The binder covered a surface of a Brachyspira DUF4304 domain-containing protein formed by a helix with exposed aromatic and charged side chains, neighbouring strands, and several loops. It began as a 68-residue helical minibinder.

Target sequence: MKLIEVKNNILLVLDKFAKENQFKIVKKDFAIKKNTKEYICAFDFTYNYWQDEIHLFPFATIKINQIHNICKINGYDLNYTAFINLLFLEKYAKNKYDEDTRWKMQYNQKDRFKIFSLNDIDKAIDKTLNLIYKYRLNYIEKYSNIKSIDNLYNKNPFDYNPNCSGLNTHCIIGLISAKLSKNENYDKLEKIYSKIVEDNDFNDIDKVAFDKIKKYLKN

Starting binder: SSAGEAKARLQAIDTMFMIIYRNPDLSEHFYQKMTEEQARELFDKFFEASRRGRGDLATLRRLAAEFE

Modelled complex:
Amino acid sequence: MKLIEVKNNILLVLDKFAKENQFKIVKKDFAIKKNTKEYICAFDFTYNYWQDEIHLFPFATIKINQIHNICKINGYDLNYTAFINLLFLEKYAKNKYDEDTRWKMQYNQKDRFKIFSLNDIDKAIDKTLNLIYKYRLNYIEKYSNIKSIDNLYNKNPFDYNPNCSGLNTHCIIGLISAKLSKNENYDKLEKIYSKIVEDNDFNDIDKVAFDKIKKYLKN
Amino acid sequence: SSAGEAKARLQAIDTMFMIIYRNPDLSEHFYQKMTEEQARELFDKFFEASRRGRGDLATLRRLAAEFE
Repeated sequence: MKLIEVKNNILLVLDKFAKENQFKIVKKDFAIKKNTKEYICAFDFTYNYWQDEIHLFPFATIKINQIHNICKINGYDLNYTAFINLLFLEKYAKNKYDEDTRWKMQYNQKDRFKIFSLNDIDKAIDKTLNLIYKYRLNYIEKYSNIKSIDNLYNKNPFDYNPNCSGLNTHCIIGLISAKLSKNENYDKLEKIYSKIVEDNDFNDIDKVAFDKIKKYLKN
Repeated sequence: SSAGEAKARLQAIDTMFMIIYRNPDLSEHFYQKMTEEQARELFDKFFEASRRGRGDLATLRRLAAEFE
């Protein structure tokens, strides 16, 4: 099947959910998006080609406008405030996988749909809808605000966080969300994240951006 | 390895594959141009970079290019 046909069929079937939940179809982004004054949230897909197969990866993503604006002003290109693979989300709730099991889950590509025929698209849609209905409240609505992002990153600032792309992102979002939510532990968190940045030899771009953000937030 | 390092390695695995899955050119290289042994070697290098705050797309592209 051609990618454009896959995209069109998936987005067409998601149309009812989108209308019922105030999402808009954004074909160019292969997504349904909900845009408010405060945030952009989305259910979107990425894809790979392998021979005659299309492999789809379903995501939930969140951008908190105020956090991304502070990053942009200070020279940091933040992609998402939070994001997660929907297929992985079920397995993350268990939080008991060792490293070898986690590697095998990811490397064997079990967190994706393999599309060869229209029947495979229908199966991918059914599973995606089930995940979307289950996790709309538990992810999108839960985390599309600064207070919840603060709790997400700053309740346990040293802990593994599957919602961000790495330690640099965790430190930056953690600091900004703590300030914007008026977290009573902001001064402690600032020192924690500053020490993490120092101890882990961040690249120059990320270190400069973190220091600019820290200074900006002290105003 | 300590408990803190074990958590960091789990995060690095998820981060690396998230980057791979969101970048089709990198995913094609990773799965079609590398063995699983090379992929685990790439991960070890990416983990060390991630511990230094360099767990990003640009770093992973640079490291993956060493495996041709």

All structures and binding effects described here came from computation, not experiment. Each design was made from the baseline, the best binder up to that point, and compared with it. Substitutions always refer to the binder.

## Design 1: Positions 17, 22 and 52

Phe17→Asp/Arg22→Met/Arg52→Tyr greatly reduced predicted binding, and no reliable complex emerged. In the starting binder's first helix, Phe17 lay against target Trp103, Gln106 and Tyr107, and Arg22 formed a salt bridge with target Asp44. Arg52, in the third helix, touched target Asp201. Placing a charge among aromatic rings was plausibly costly, but the three effects could not be separated.

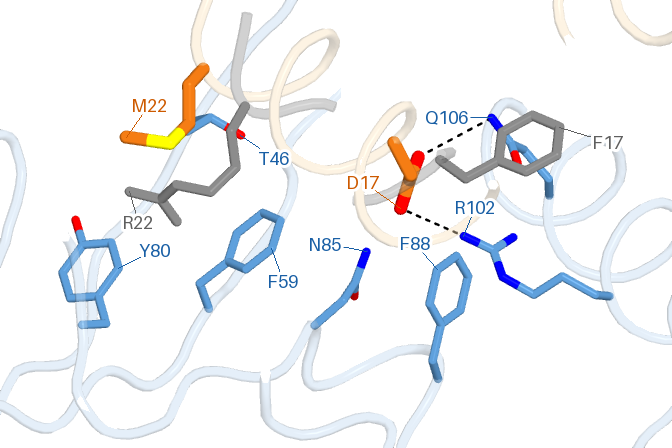
Arg22→Met and Phe17→Asp are shown with target residues including Thr46, Tyr80 and Gln106, with old side chains gray, new ones orange and target residues blue. In every panel, a dashed line is a polar contact in that particular model; the text goes by what most predictions agree on, which may be fewer bonds.

## Design 2: Position 17

With Phe17→His alone, predicted binding was reduced. Histidine still met target Gln106 and Tyr107 but lost Trp103. Its smaller, more polar ring probably covered this aromatic patch less well.

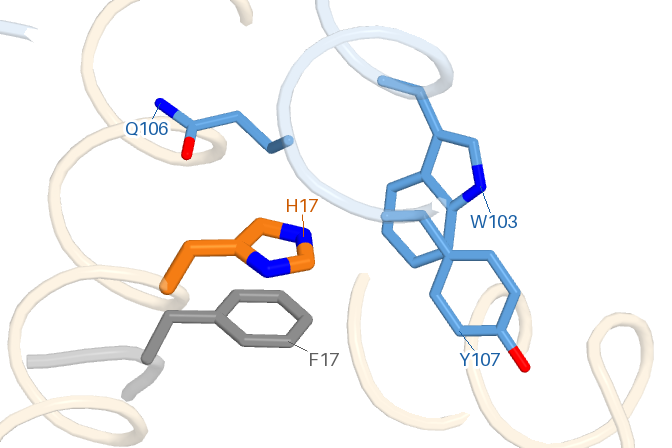
Phe17→His is shown with target Trp103, Gln106 and Tyr107.

## Design 3: Position 13

Ile13→Glu reduced predicted binding and left the binder's placement uncertain. From the first helix, isoleucine had packed against target Glu99, Arg102 and Trp103. Glutamate presumably sacrificed that nonpolar contact while bringing a like charge near Glu99.

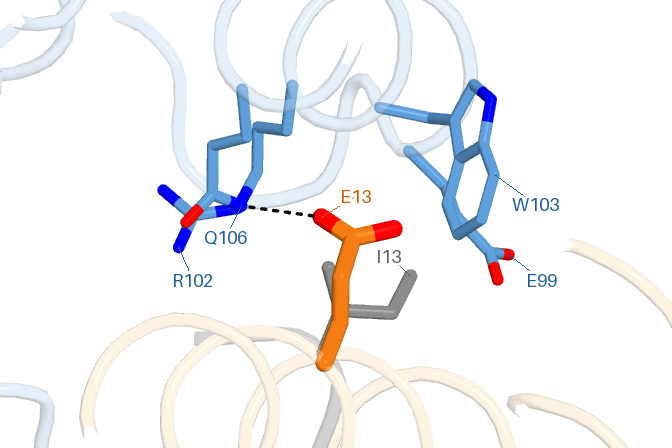
Ile13→Glu is shown with target Glu99, Arg102, Trp103 and Gln106.

## Design 4: Positions 11 and 21

Gln11→Tyr/Tyr21→Asp improved predicted binding and became the baseline. Both positions lay in the first helix. Gln11 had touched only target Tyr160, whereas tyrosine also reached Cys164, Gly166 and Leu167 and hydrogen-bonded to His170 and the Asn161 backbone. Asp21 kept the contact with target Phe57 and hydrogen-bonded to Gln106. Tyr11's combination of a broad ring and a polar tip offered an attractive explanation, though neither substitution was tested alone.

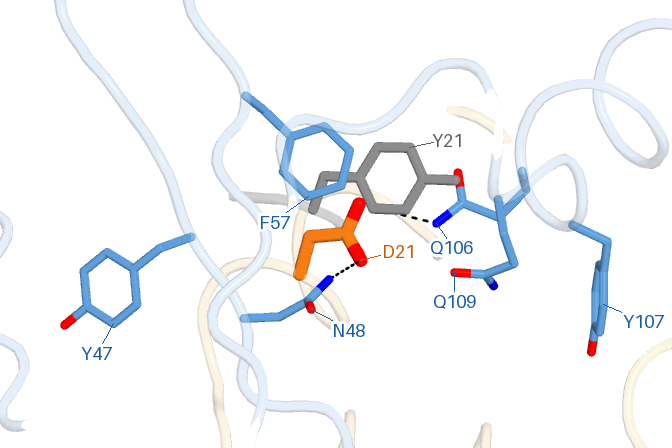
Tyr21→Asp is shown with target residues including Asn48, Phe57 and Gln106.

## Design 5: Positions 7, 39 and 51

Predicted binding improved with Lys7→Ala/Ala39→Lys/Arg51→Gln, and all three were carried forward. In the first helix, Lys7 had stretched along target Pro157 to Tyr160, while alanine touched only Tyr160. In the third helix, Lys39 added packing and a hydrogen bond with target Tyr107 to the existing Trp103 contact. Position 51 stayed at the fringe, near target Asp201. This comparison could not show which substitution helped.

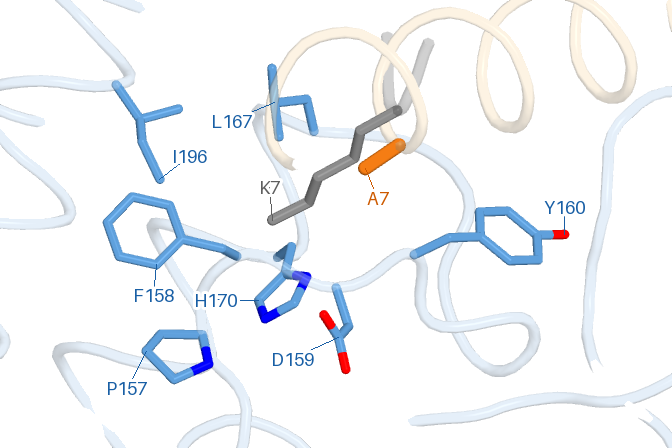
Lys7→Ala is shown with target residues including Phe158, Asp159 and Tyr160.

## Design 6: Positions 14 and 50

Asp14→Thr/Ser50→Val led to reduced predicted binding. Asp14, in the first helix, had formed a salt bridge with target Arg102 and hydrogen bonds with Gln106 and Tyr160. Neutral threonine retained only the bond to Tyr160. Since Val50, in the third helix, merely grazed target Asn200, the broken polar network seemed the likelier cause.

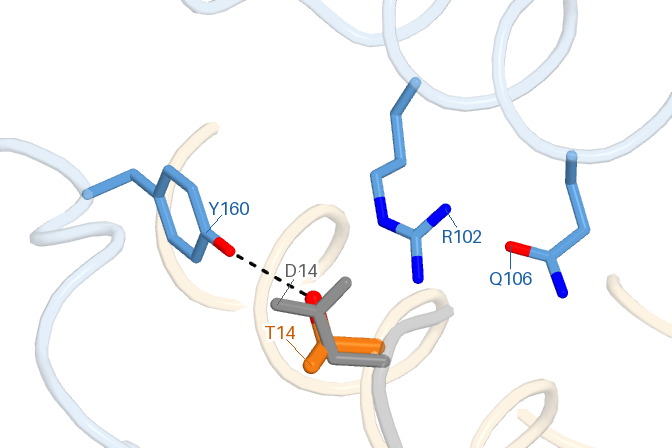
Asp14→Thr is shown with target Arg102, Gln106 and Tyr160.

## Design 7: Position 39

The reversion Lys39→Ala improved predicted binding and set a new baseline. Alanine gave up target Tyr107 but kept Trp103. Meanwhile, binder Glu36 gained a hydrogen bond to Trp103 and binder Phe30 regained Tyr107. A small side chain apparently let its neighbours settle against these rings, suggesting that design 5 had improved despite its lysine.

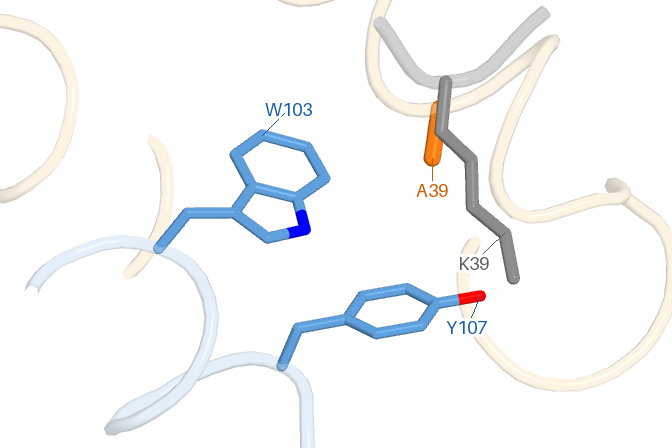
Lys39→Ala is shown with target Trp103 and Tyr107.

## Design 8: Position 10

Leu10→Ile also improved predicted binding and was retained. This first-helix position kept target Glu99, Arg102 and Tyr160 while exchanging Tyr97 for Asp98. Elsewhere, binder Ala3 reached target Phe158, and binder Tyr11 reached target Ser165. With size and hydrophobicity conserved, the earlier branching of isoleucine may have seated the helix better.

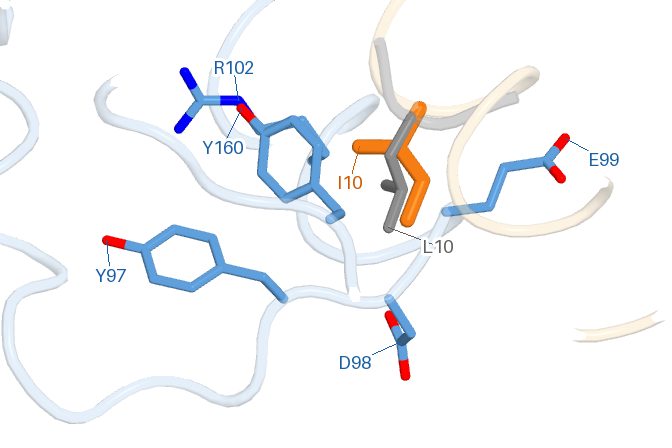
Leu10→Ile is shown with target Tyr97, Asp98, Glu99, Arg102 and Tyr160.

## Design 9: Positions 22, 30 and 43

Under Arg22→Leu/Phe30→Ser/Phe43→Ala, predicted binding was sharply reduced. Leu22 lost target Thr46, and Ser30, in the second helix, hardly reached the target Tyr107 that phenylalanine had covered. Ala43, in the third helix, still touched target Trp103. Binder Ile10 and Ile13 both lost target Arg102. Removing two rings may have weakened the binder's core as well as its interface, although no single substitution could be blamed.

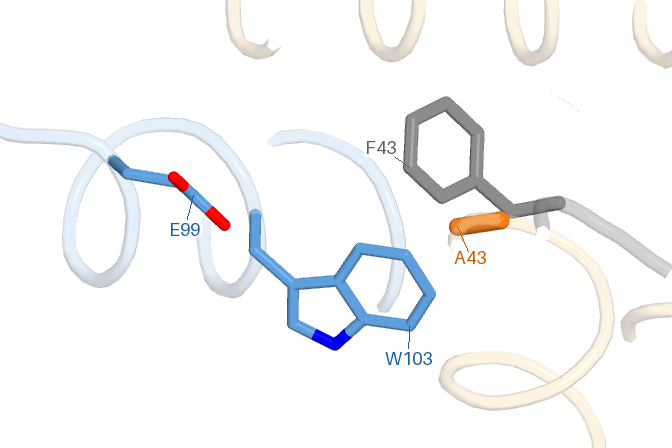
Phe43→Ala is shown with target Glu99 and Trp103.

## Design 10: Position 28

Glu28→Asp left predicted binding essentially unchanged, so the baseline stood. Glutamate in the second helix had brushed target Trp50, and aspartate packed against it. This extra contact at the edge brought no evident benefit.

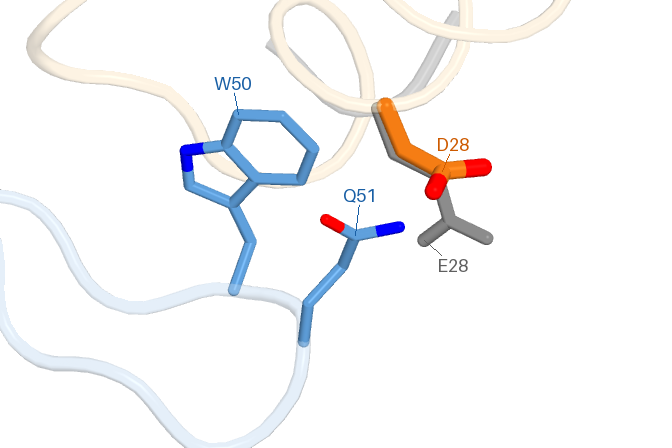
Glu28→Asp is shown with target Trp50 and Gln51.

## Design 11: Position 7

Restoring the original residue through Ala7→Lys greatly reduced predicted binding. Lysine traded packing on target Tyr160 for a salt bridge with Asp159, and the binder shifted. Binder Ala3, Ile10 and Tyr11 lost target Phe158, Tyr160 and Cys164, respectively. Lysine had been accommodated in earlier baselines, but this arrangement of the first helix apparently fitted better with alanine.

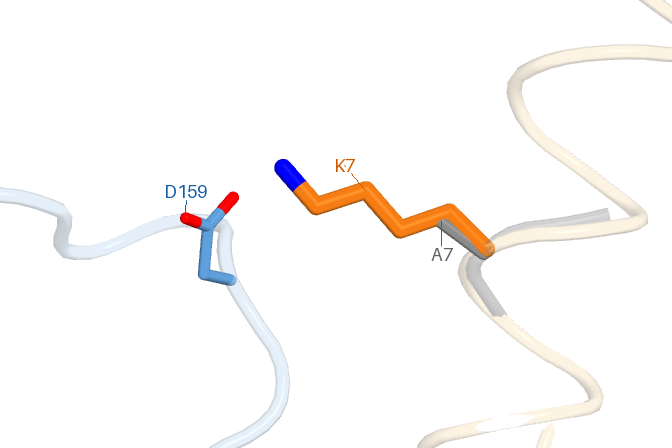
Ala7→Lys is shown with target Asp159, with the old binder laid onto the new pose.

## Design 12: Position 23

Predicted binding was about the same after Asn23→Gln, which was not adopted. Both amides, in the loop following the first helix, made only glancing contact with target Asn48, so the added length probably mattered little.

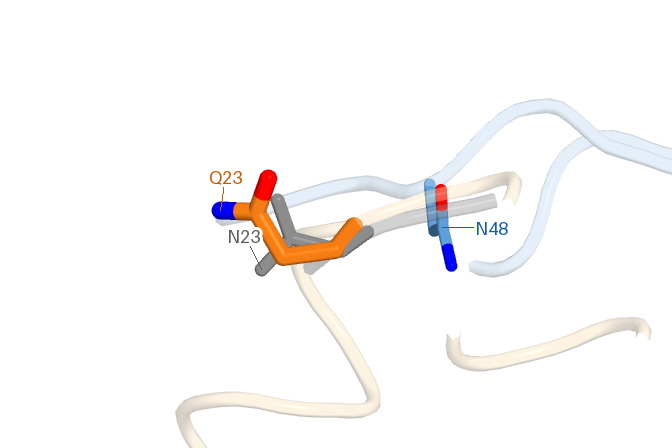
Asn23→Gln is shown with target Asn48.

## Design 13: Position 36

Glu36→Leu reduced predicted binding. Glutamate in the third helix had packed on target Tyr107 and hydrogen-bonded to Trp103. Leucine touched both rings but could not accept a hydrogen bond. Even beside aromatic residues, a well-placed polar group seemed more useful than added hydrophobic surface.

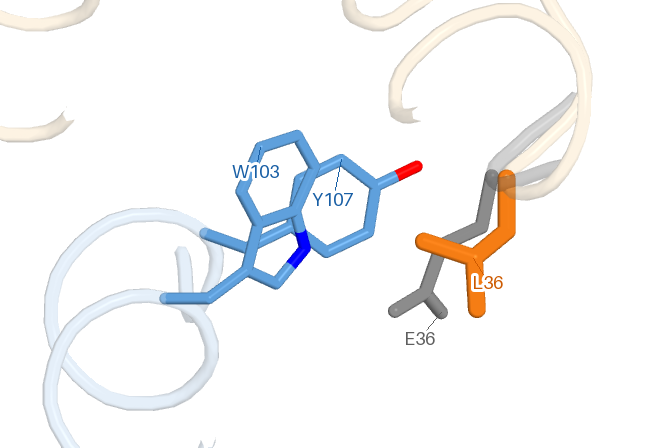
Glu36→Leu is shown with target Trp103 and Tyr107.

## Design 14: Position 39

Ala39→Lys markedly reduced predicted binding, and no dependable pose was found. Alanine had rested against target Trp103, where a long, charged side chain may have crowded its neighbours. The direction agreed with design 7, but the available contacts did not explain why lysine was now so much more disruptive.

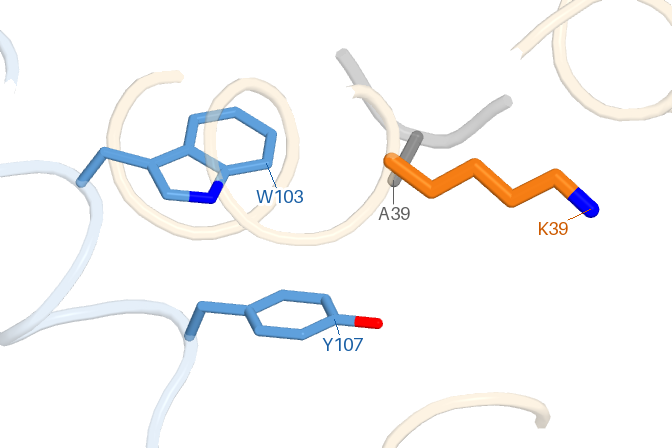
Ala39→Lys is shown with target Trp103 and Tyr107, with the variant laid onto the earlier design's pose.

## Design 15: Positions 39 and 40

A large reduction in predicted binding followed Ala39→Met/Arg40→His. Met39 touched target Trp103 and Tyr107. Next to it, His40 kept Trp103 and hydrogen-bonded to Tyr107 but lacked arginine's salt bridge with target Asp100. Binder Phe17 lost Tyr107, and binder Asp14 lost its bond to target Gln106. Bulk at position 39 may have disturbed the fit, though the histidine could also have contributed.

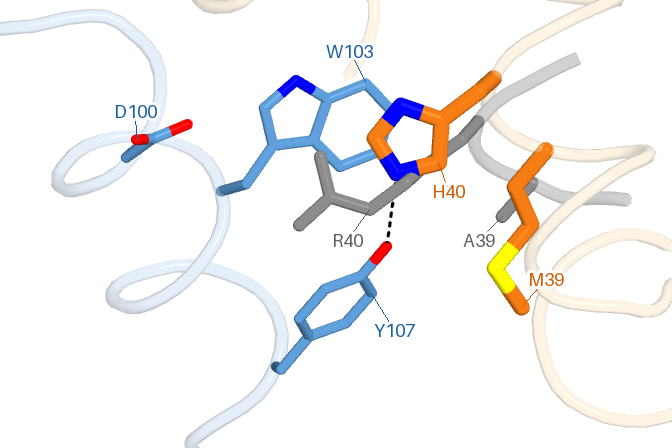
Arg40→His and Ala39→Met are shown with target Asp100, Trp103 and Tyr107.

## Design 16: Positions 10, 17 and 30

Ile10→Asn/Phe17→Leu/Phe30→Gln strongly reduced predicted binding, leaving no credible bound arrangement. Ile10 had nestled between target Arg102, Tyr160 and their neighbours, while both phenylalanines had met target Tyr107. Introducing two polar amides and a smaller hydrophobic residue probably stripped away too much packing at once.

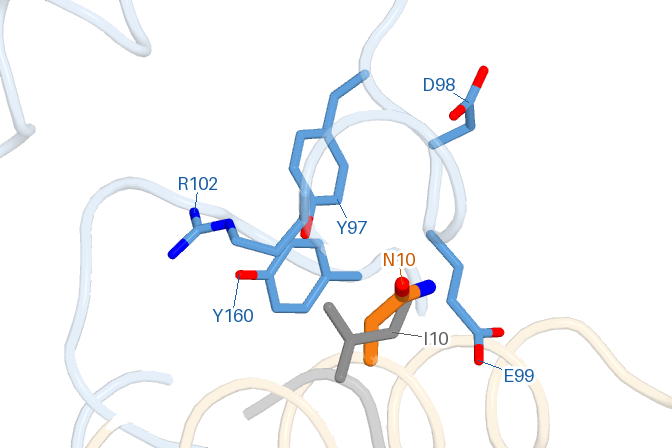
Ile10→Asn is shown with target Tyr97, Asp98, Glu99, Arg102 and Tyr160.

## Design 17: Positions 21, 30 and 40

Asp21→His/Phe30→Met/Arg40→Phe left predicted binding roughly unchanged, and the baseline was kept. His21 preserved contacts with target Asn48 and Phe57, Met30 still packed on target Tyr107, and Phe40 remained against target Trp103. The salt bridges from binder Asp21 to target Arg112 and from binder Arg40 to target Asp100 both disappeared. They therefore seemed dispensable when packing survived, although gains and losses may have cancelled.

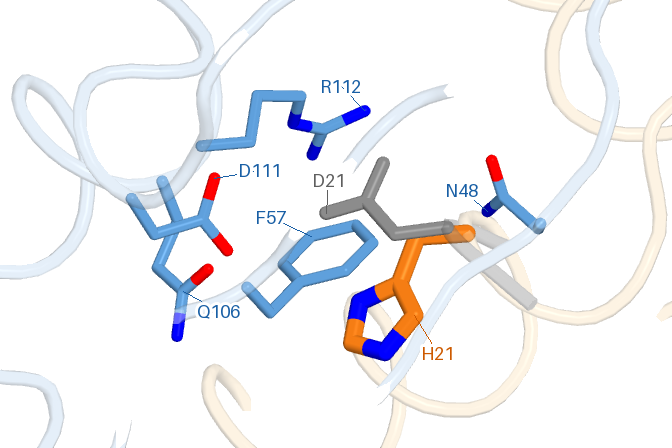
Asp21→His is shown with target Asn48, Phe57, Gln106, Asp111 and Arg112.

## Design 18: Position 17

With Phe17→Met, predicted binding was reduced. Methionine retained target Gln106 but lost both Trp103 and Tyr107. Taken with the histidine result, this suggested that the site favoured a broad, nonpolar ring, since neither a polar ring nor a flexible hydrophobic chain matched phenylalanine.

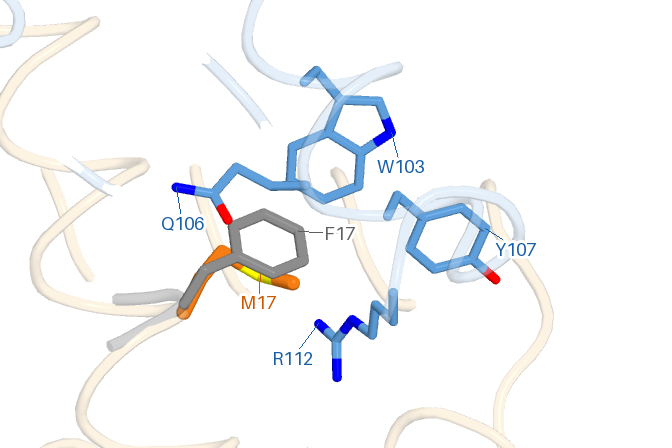
Phe17→Met is shown with target Trp103, Gln106, Tyr107 and Arg112.

## The resulting binder

Design 8 was the best overall, with a confidently modelled interface and greatly improved predicted binding over the start. It carried Lys7→Ala/Leu10→Ile/Gln11→Tyr/Tyr21→Asp/Arg51→Gln.

Final binder: SSAGEAAARIYAIDTMFMIIDRNPDLSEHFYQKMTEEQARELFDKFFEASQRGRGDLATLRRLAAEFE

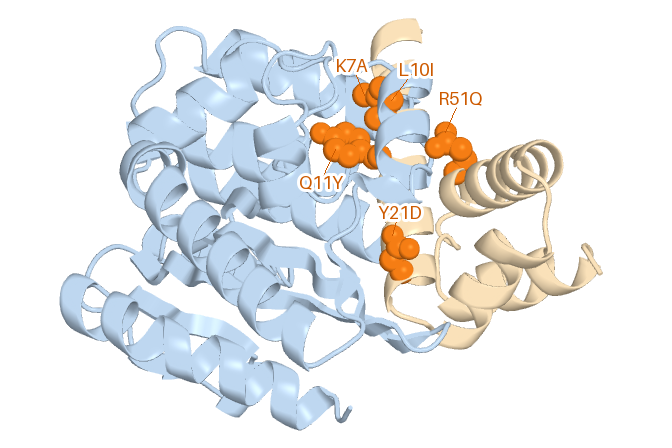
The final complex is shown with the target pale blue, the binder pale orange and the side chains that differ from the start as orange spheres.

## What the target favoured

The predictions favoured nonpolar packing along the target helix bearing Arg102, Trp103 and Tyr107, particularly from binder Ile10, Ile13 and Phe17. Binder Phe30 and Phe43 extended that surface, with methionine apparently tolerated at position 30. Beside the target's Tyr160 loop, the preferred binder had a small Ala7 and a Tyr11 that both packed and hydrogen-bonded, although tyrosine's contribution was never isolated.

Among polar contacts, the models favoured a hydrogen-bond acceptor at binder position 36 for target Trp103 and, less certainly, an aspartate at position 14 for target Arg102, Gln106 and Tyr160. Binder positions 23 and 28 accepted conservative substitutions, and positions 21 and 40 appeared adaptable.

The predictions argued against lysine at binder position 7, long side chains at 39, a negative charge at 13, and replacing the phenylalanine at 17. A new salt bridge or hydrogen bond was a poor trade when it came at the expense of the surrounding fit.